# Minibinder recognition of the flavin reductase HsaB

The site on HsaB, the reductase subunit of a flavin-dependent monooxygenase from Actinomycetota, posed a problem of mixed chemistry. Arginines, a lysine and acidic residues lay among small alanines, aromatic rings and hydroxyl groups. A 65-residue binder had to cover the nonpolar patches while compensating the polar groups for the water they lost.

Target sequence: MTTTDMVDIDPGRFRQVLAHLPTGVTVISAHGADAPIGMAANSVTSVSLDPPLILVCPAKSSSTWPKIRAAGAFCVNVMAGHHEQVTRQFAAKEADRFKGIDHTHRPTGPALCDAVAWIECTLEDEHDAGDHTIVVARVVAIEAVPDAEPLVFFRGSYGSFRAPDPS

Starting binder: GDEDFDLDAFVERYFDEENQELARRYFEYMREEMDDYSDKQLENLLLDFAMDYGGNASPLIAVLR

Modelled complex:
């Protein structure tokens, strides 16, 4: 491959190819001044065991992330296989993203009741990364539902994961 | 099929008003380039973009010019 072949990456092709990397789906929730805050997110990953860190990658253009940053703490809700419509609600331009969504209080933010897992965080650091920020978060509490199946996004399809039957 | 999908309603729900026409154009671009994907898959890819950029479509200007 020559350097000329690598000069321009078409943004459409970039996203098409990256869709071949299956992802989990999350909702990041936080306590706002007047109402709960939430946003759907797919760029969450583990970083470190000691100290316990994850990262999330909000766009610089996000109107929601500045409110979560101001809260200083947030809950990462790992979405379950039946949560496609809930995820869509947390991506929508609607005024109340929590309408009809059961949740309970945690110190870091609302916890969505039917999630697969909850990862409660405080902000540790932020790094400039083009049109996004890499946010490093300190994990302060975790919980998982052992038998729940996750929502997965792969090549334009929402689905779930099922392990092969043991033989 | 296509006659049941309402792209206008979709972009109104997920994109800022000033970006809705660009989002419609991007959907049609994907339909032409990814002819092996269903409209539902293309809708979900556009949703993933909206989630990622918060309804801002400006990164797509270079693709569509």
């Amino acid at each position: 491959m020559t350097t000329t072949d690598m000069v321009d990456i078409d943004p459409g092709r970039f996203r098409q190819v990256l869709a071949h990397l299956p992802t989990g789906v999350t909702v990041i929730s936080a306590h706002g001044a007047d109402a709960p805050i939430g946003m759907a997110a797919n760029s969450v990953t583990s970083v470190s065991l000691d100290p316990p860190l994850i990262l999330v990658c909000p766009a610089k253009s996000s109107s929601t992330w500045p409110k979560i940053r101001a809260a200083g703490a947030f809950c990462v809700n790992v979405m379950a296989g039946h949560h496609e419509q809930v995820t869509r609600q947390f991506a929508a331009k609607e005024a109340d993203r929590f309408k009809g969504i059961d949740h309970t209080h945690r110190p870091t933010g609302p916890a969505l009741c039917d999630a697969v897992a909850w990862i409660e965080c405080t902000l540790e650091d932020e790094h400039d990364a083009g049109d996004h920020t890499i946010v490093v978060a300190r994990v302060v509490a975790i919980e998982a539902v052992p038998d729940a199946e996750p929502l997965v996004f792969f090549r334009g399809s929402y689905g779930s994961f099922r392990a092969p039957d043991p033989s | 099929g296509d006659e049941d999908f309402d792209l206008d309603a979709f972009v109104e729900r997920y994109f800022d008003e000033e970006n809705q026409e660009l989002a419609r154009r991007y959907f049609e671009y994907m339909r032409e380039e990814m002819d092996d994907y269903s409209d539902k898959q293309l809708e979900n890819l556009l949703l993933d973009f909206a989630m990622d950029y918060g309804g801002n479509a400006s990164p797509l200007i270079a693709v569509l010019r």

Every structure and outcome here was computed by structure prediction, and binding was never measured. A script chose the edits, and each candidate was built on and compared with the baseline, the best design up to that point.

1. R13H/Y53R was far inferior by the score, and the candidate could not be placed reliably on the target. In the baseline, binder Arg13 had paired with target Glu94, while binder Tyr53 lay against target Asp131 and His132 and hydrogen-bonded to the former. Histidine is shorter than arginine and mostly neutral, and arginine lacks an aromatic ring, so either edit could have been responsible.

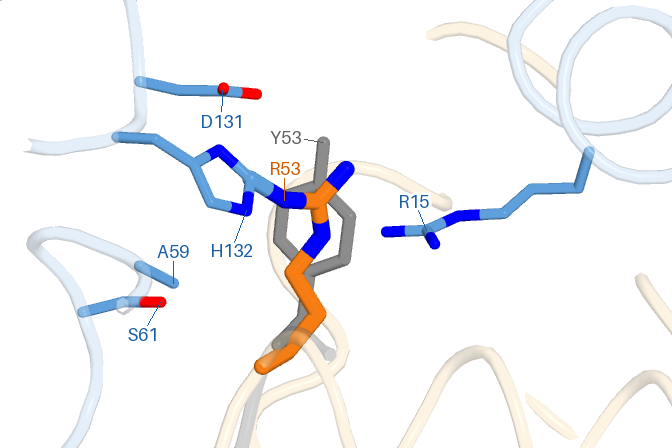
Y53R near target Ser61, Asp131 and His132, with the old side chain gray, the new one orange and target residues blue. Each close-up shows one of several predicted models, with close polar atoms joined by dashes; only those that persist from model to model count as bonds in the text.

2. D16S/N44R/Y53F was expected to hurt badly, and its position on the target was uncertain. Binder Asp16 had formed a salt bridge with target Lys93, and binder Asn44 had hydrogen-bonded to target Arg88 and the Gly156 backbone. The edits removed that acid, put a long cation where Arg88 might repel it, and deleted the hydroxyl of binder Tyr53.

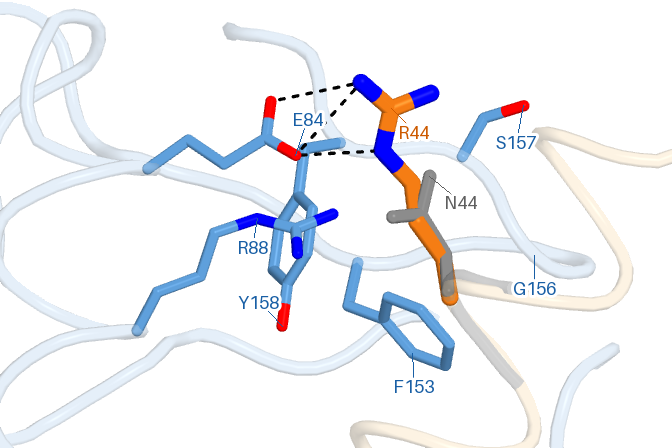
N44R beside target Arg88, Gly156 and Tyr158.

3. D48M/G54Q proved much inferior by the score, with no trustworthy complex. Binder Asp48, in the third helix, had paired with target Arg15 and hydrogen-bonded to target Asn42, and methionine could reproduce neither interaction well. That was a plausible cause, although glutamine also replaced a loop glycine whose backbone had bonded to target Lys93.

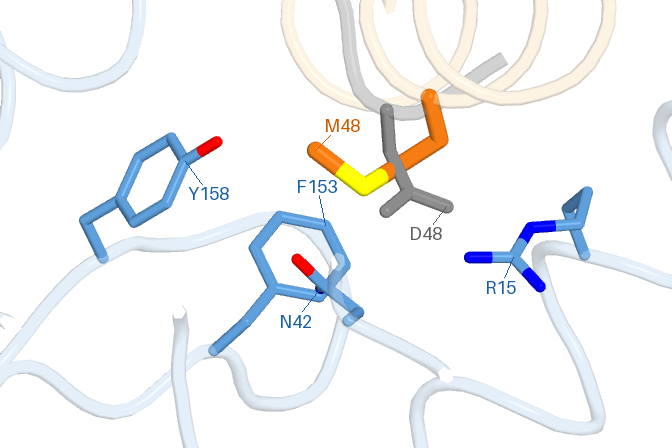
D48M among target Arg15, Asn42 and Phe153.

4. Y26M/L47Q/D48G was also expected to hurt greatly, and the binding mode was unresolved. The carboxylate of binder Asp48 was again removed, this time for a residue that tends to destabilize helices. Binder Leu47, which had rested on target Arg88 and Tyr158, became polar. Binder Tyr26 had only grazed the target, making its edit a less obvious suspect.

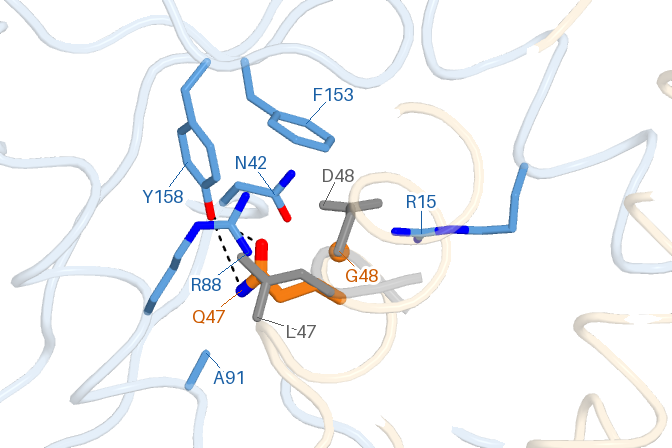
L47Q and D48G near target Arg15, Asn42, Arg88 and Tyr158.

5. By the score, Q41R/F49E was inferior. Binder Arg41 kept the glutamine's hydrogen bond to the backbone of target Arg155 but brought two positive charges together. Binder Glu49 gained a salt bridge with target Arg15, where phenylalanine had offered only nonpolar contact. Repulsion or the missing ring may have outweighed the new ion pair.

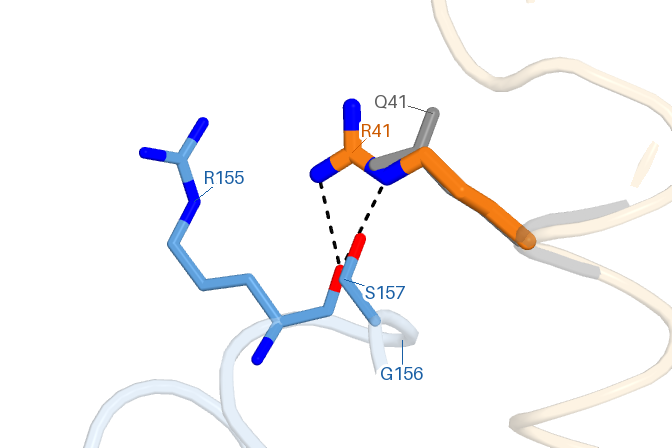
Q41R beside target Arg155, Gly156 and Ser157.

6. F15D/N44E/V63Y was expected to hurt severely, and no dependable arrangement emerged. Glutamate at binder position 44 might have suited target Arg88, but it could not donate a hydrogen bond as asparagine can. The other edits put a charge in place of binder Phe15, which had little target contact and may have supported the fold, and enlarged binder Val63 beside target Pro11.

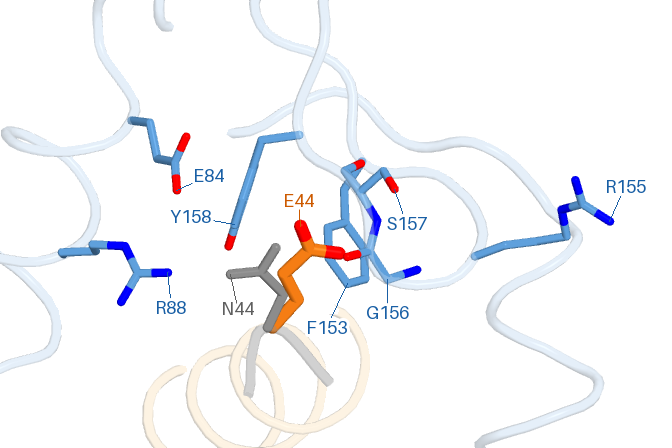
N44E, laid onto the earlier design's pose, near target Glu84, Arg88 and Gly156.

7. Y37F/L47E fell far below the baseline by the score, leaving the binder's placement in doubt. Binder Tyr37 had merely brushed target His20 and Arg155, and it lost only a hydroxyl, so the edit at Leu47 seemed the likelier cause. As with the earlier glutamine, a polar group probably suited the nonpolar surfaces of target Arg88 and Tyr158 poorly, despite the arginine's charge.

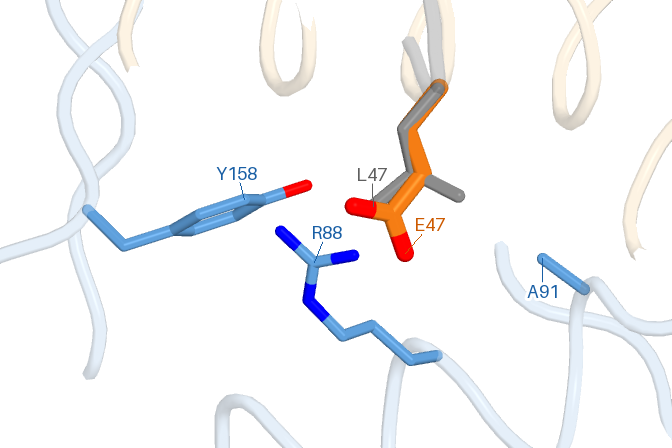
L47E, laid onto the earlier design's pose, near target Arg88, Ala91 and Tyr158.

8. Y37F/Q41S/Y53L was expected to hurt a great deal, and the complex was again poorly defined. Serine at binder position 41 may have been too short to reach the backbone of target Arg155. Leucine at position 53 offered neither a ring for target His132 nor a hydroxyl for target Asp131.

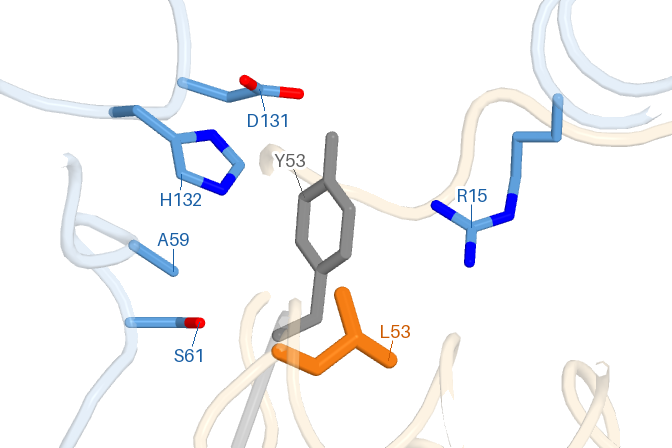
Y53L near target Ser61, Asp131 and His132.

9. F5V/M51I/G54D was superior by the score and became the baseline. Binder Gly54 had offered only a backbone hydrogen bond to target Lys93. Asp54 kept it, added hydrogen bonds to target Ser62, Ser63 and Thr64, and formed salt bridges with target Lys93 and Arg97. Hydroxyls, backbone amides and cations together make a good setting for a carboxylate, which probably explained the gain, though the edit was not tested alone. Binder Ile51 touched target Ala40 and Ala91, whereas methionine had touched Ala40, Ala41 and Thr87. Position 5 had no lasting target contact either way, and binder Tyr53 lost its backbone bond to target Ser61.

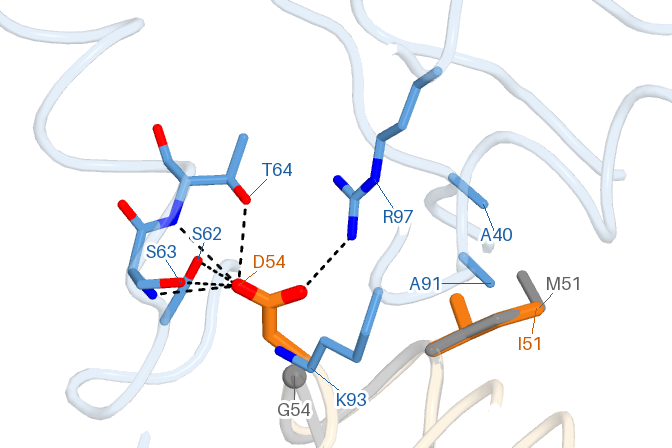
M51I and G54D among target Ala40, Ser62, Ser63, Thr64, Ala91, Lys93 and Arg97.

10. Y29A/L45D/I51L was expected to hurt considerably. Binder Asp45 gained a salt bridge with target Arg15 but gave up the leucine's contacts with target Phe153 and Gly156. Hydrogen bonds from binder Tyr29 to target Asp10 and from binder Asn56 to target Ser61 also disappeared. Binder Leu51 still covered target Ala40 and Ala91 and added Ala41, so the other edits were the likelier causes.

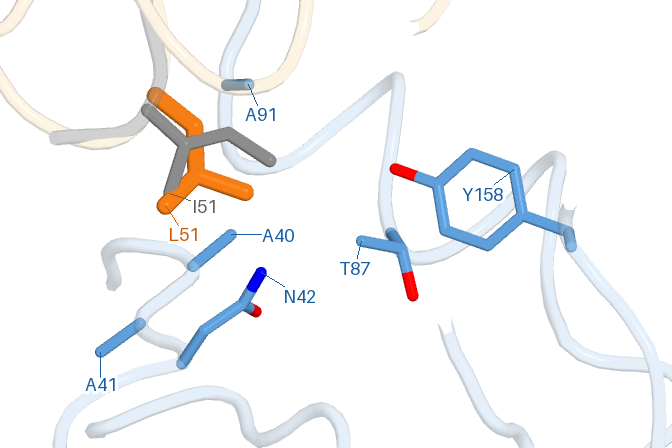
I51L beside target Ala40, Ala41 and Ala91.

11. M34F/E43S/D52A was inferior by the score. Binder Phe34 extended the methionine's contact with target Gln16 to Gly12 and Arg13. However, binder Ser43 lost the salt bridge with target Arg88, and binder Ala52 lost the one with target Arg15, keeping only a backbone bond to target His132. The wider contact apparently did not compensate for the missing acids.

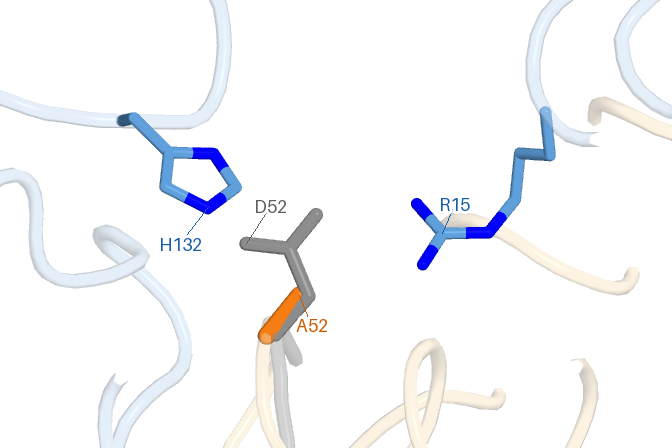
D52A beside target Arg15 and His132.

12. D35P/N56D was expected to help, and both edits were carried into the new baseline. The contacts did not explain the gain. Binder Asp56 hydrogen-bonded to target Ser61 just as asparagine had, position 35 stayed clear of the target, and binder Asp54 lost its salt bridge with target Lys93. Proline may have stiffened its loop, or the carboxylate may have been a better hydrogen-bond acceptor.

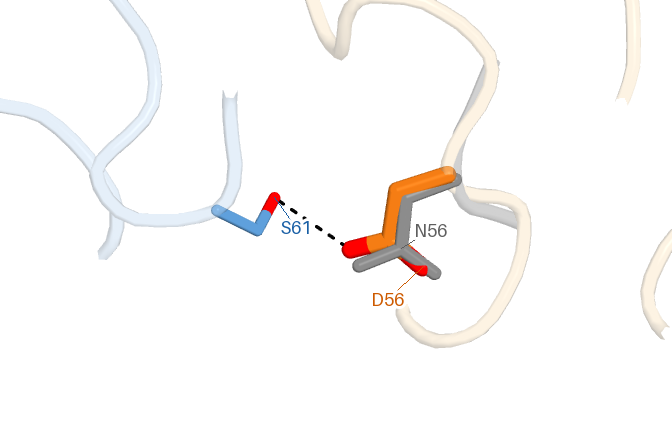
N56D beside target Ser61.

13. The score marked E43Y/D52T/G55L as far inferior. Binder positions 43 and 52 again lost their salt bridges with target Arg88 and Arg15, although binder Thr52 found a hydrogen bond to target Asn42. Binder Leu55 pressed against target Lys93 and may have disturbed the surroundings: binder Asp16 lost its pairing with that lysine, and Asp54 lost bonds to it and to target Ser63. Binder Glu12 gained a backbone bond to the same lysine.

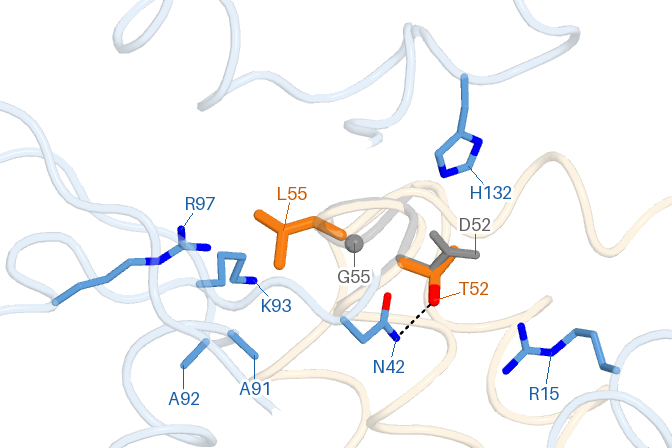
D52T and G55L near target Arg15, Asn42, Lys93 and His132.

14. D52R/Y53F/V63A was expected to hurt markedly. Binder Arg52 reached target Ser43, but the charge reversal abolished the salt bridge with target Arg15. Binder Phe53 kept the ring contacts without the hydrogen bond to target Asp131, and binder Ala63 only skimmed target Pro11 and Gly12. Each edit gave something up, and their shares could not be separated.

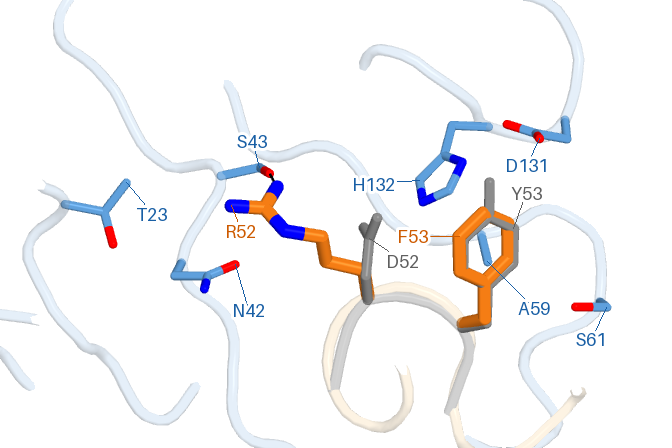
D52R and Y53F near target Ser43, Asp131 and His132.

15. F10L/D56N came out inferior by the score. The restored binder Asn56 still touched target Ser61 but no longer hydrogen-bonded to it, and binder Leu10 lost the phenylalanine's faint contact with target Arg88. This was consistent with a preference for aspartate at position 56, though shrinking Phe10 might also have loosened the binder's fold.

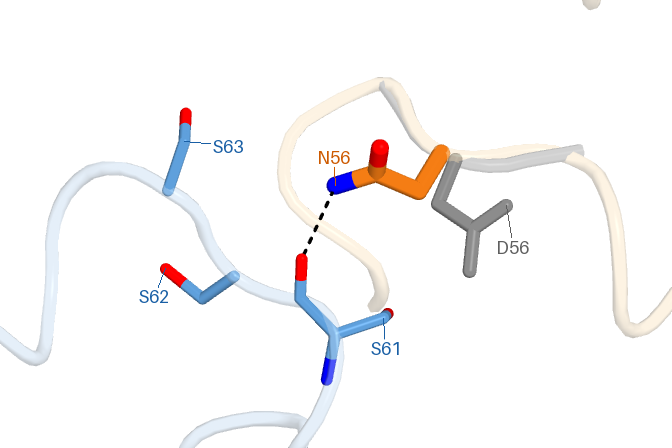
D56N beside target Ser61, Ser62 and Ser63.

16. Y37N/V63F was expected to hurt. Binder Phe63 lay against target Asp10 and Pro11, where valine had covered Pro11 and Gly12, and binder Asn37 lost the tyrosine's light touch on target His20. Binder Gln41 lost its bond to the backbone of target Arg155, while binder Asp48 and Asp52 gained contacts with target Arg15. These scattered changes suggested a shift in fit but identified no clear cause.

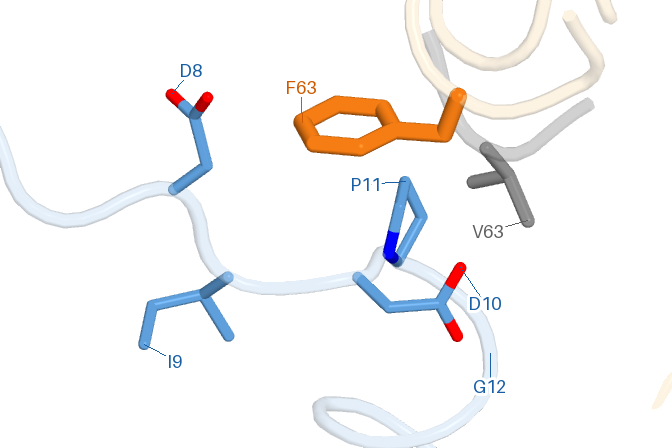
V63F near target Asp10, Pro11 and Gly12.

17. Q41D/N44D was inferior to the baseline by the score. Binder Asp44 formed a salt bridge with target Arg88 but lay near the negative target Glu84, and binder Asp41 bonded to target Ser157. Both bonds to the backbone of target Arg155 and Gly156 vanished, probably because carboxylates cannot donate hydrogen bonds to carbonyls. A further salt bridge, from binder Lys40 to target Glu84, did not make up the difference.

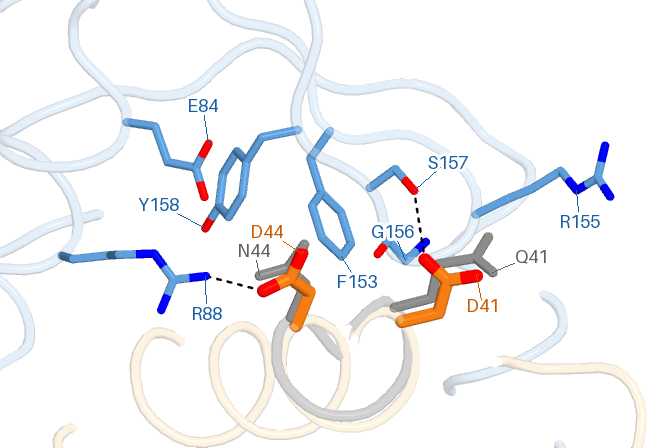
N44D and Q41D near target Glu84, Arg88, Arg155, Gly156 and Ser157.

18. Y29R/D52P was expected to hurt sharply, and the binder had no reliable placement. Proline removed the acid that had served target Arg15 and His132, and it may have distorted the binder's third helix. The other edit replaced binder Tyr29, which had bonded to target Asp10 and covered target Gly12.

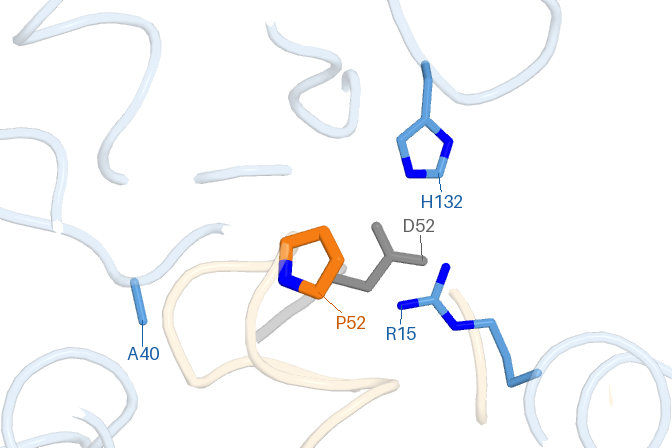
D52P near target Arg15, Ala40 and His132.

The best design overall was candidate 12, which carried F5V/D35P/M51I/G54D/N56D. It was superior to the start by the score, and its interface was predicted with confidence.

Final binder: GDEDVDLDAFVERYFDEENQELARRYFEYMREEMPDYSDKQLENLLLDFAIDYDGDASPLIAVLR

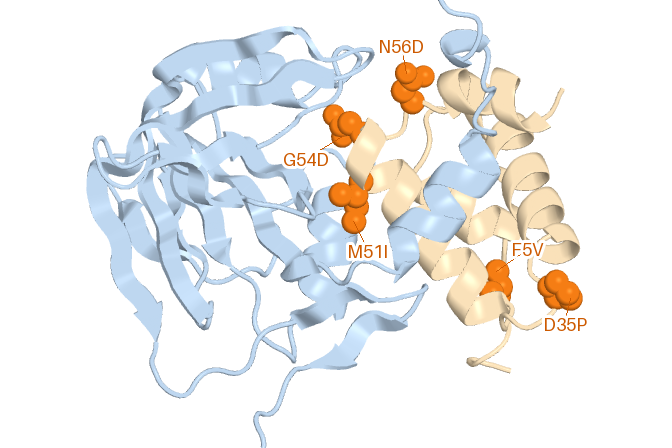
The final complex, with the target pale blue, the binder pale orange and side chains that differ from the start as orange spheres.

Because edits always came in groups, the preferences at single positions remained inferences. The predictions favored an interface carried by the binder's third helix and the following loop, with acids at defined places: binder Asp48 and Asp52 for target Arg15, Glu43 for Arg88, Asp54 for Arg97 and the Ser62 to Thr64 segment, and more tentatively Asp56 for Ser61. They favored neutral amides at binder positions 41 and 44, facing the backbone of target Arg155 and Gly156. Nonpolar side chains suited binder positions 45, 47 and 51, against target Phe153, Tyr158 and Ala40 respectively. Binder Tyr53 supplied both a ring and a hydroxyl for target His132 and Asp131, and valine at position 63 fitted target Pro11 and Gly12.

The predictions disfavored removing those acids, placing cations near the target's arginines, and trading an amide or a nonpolar contact for another salt bridge. Added negative charge was favored in the binder's loop, where it met the target's hydroxyls, backbone amides and cations without displacing nonpolar packing.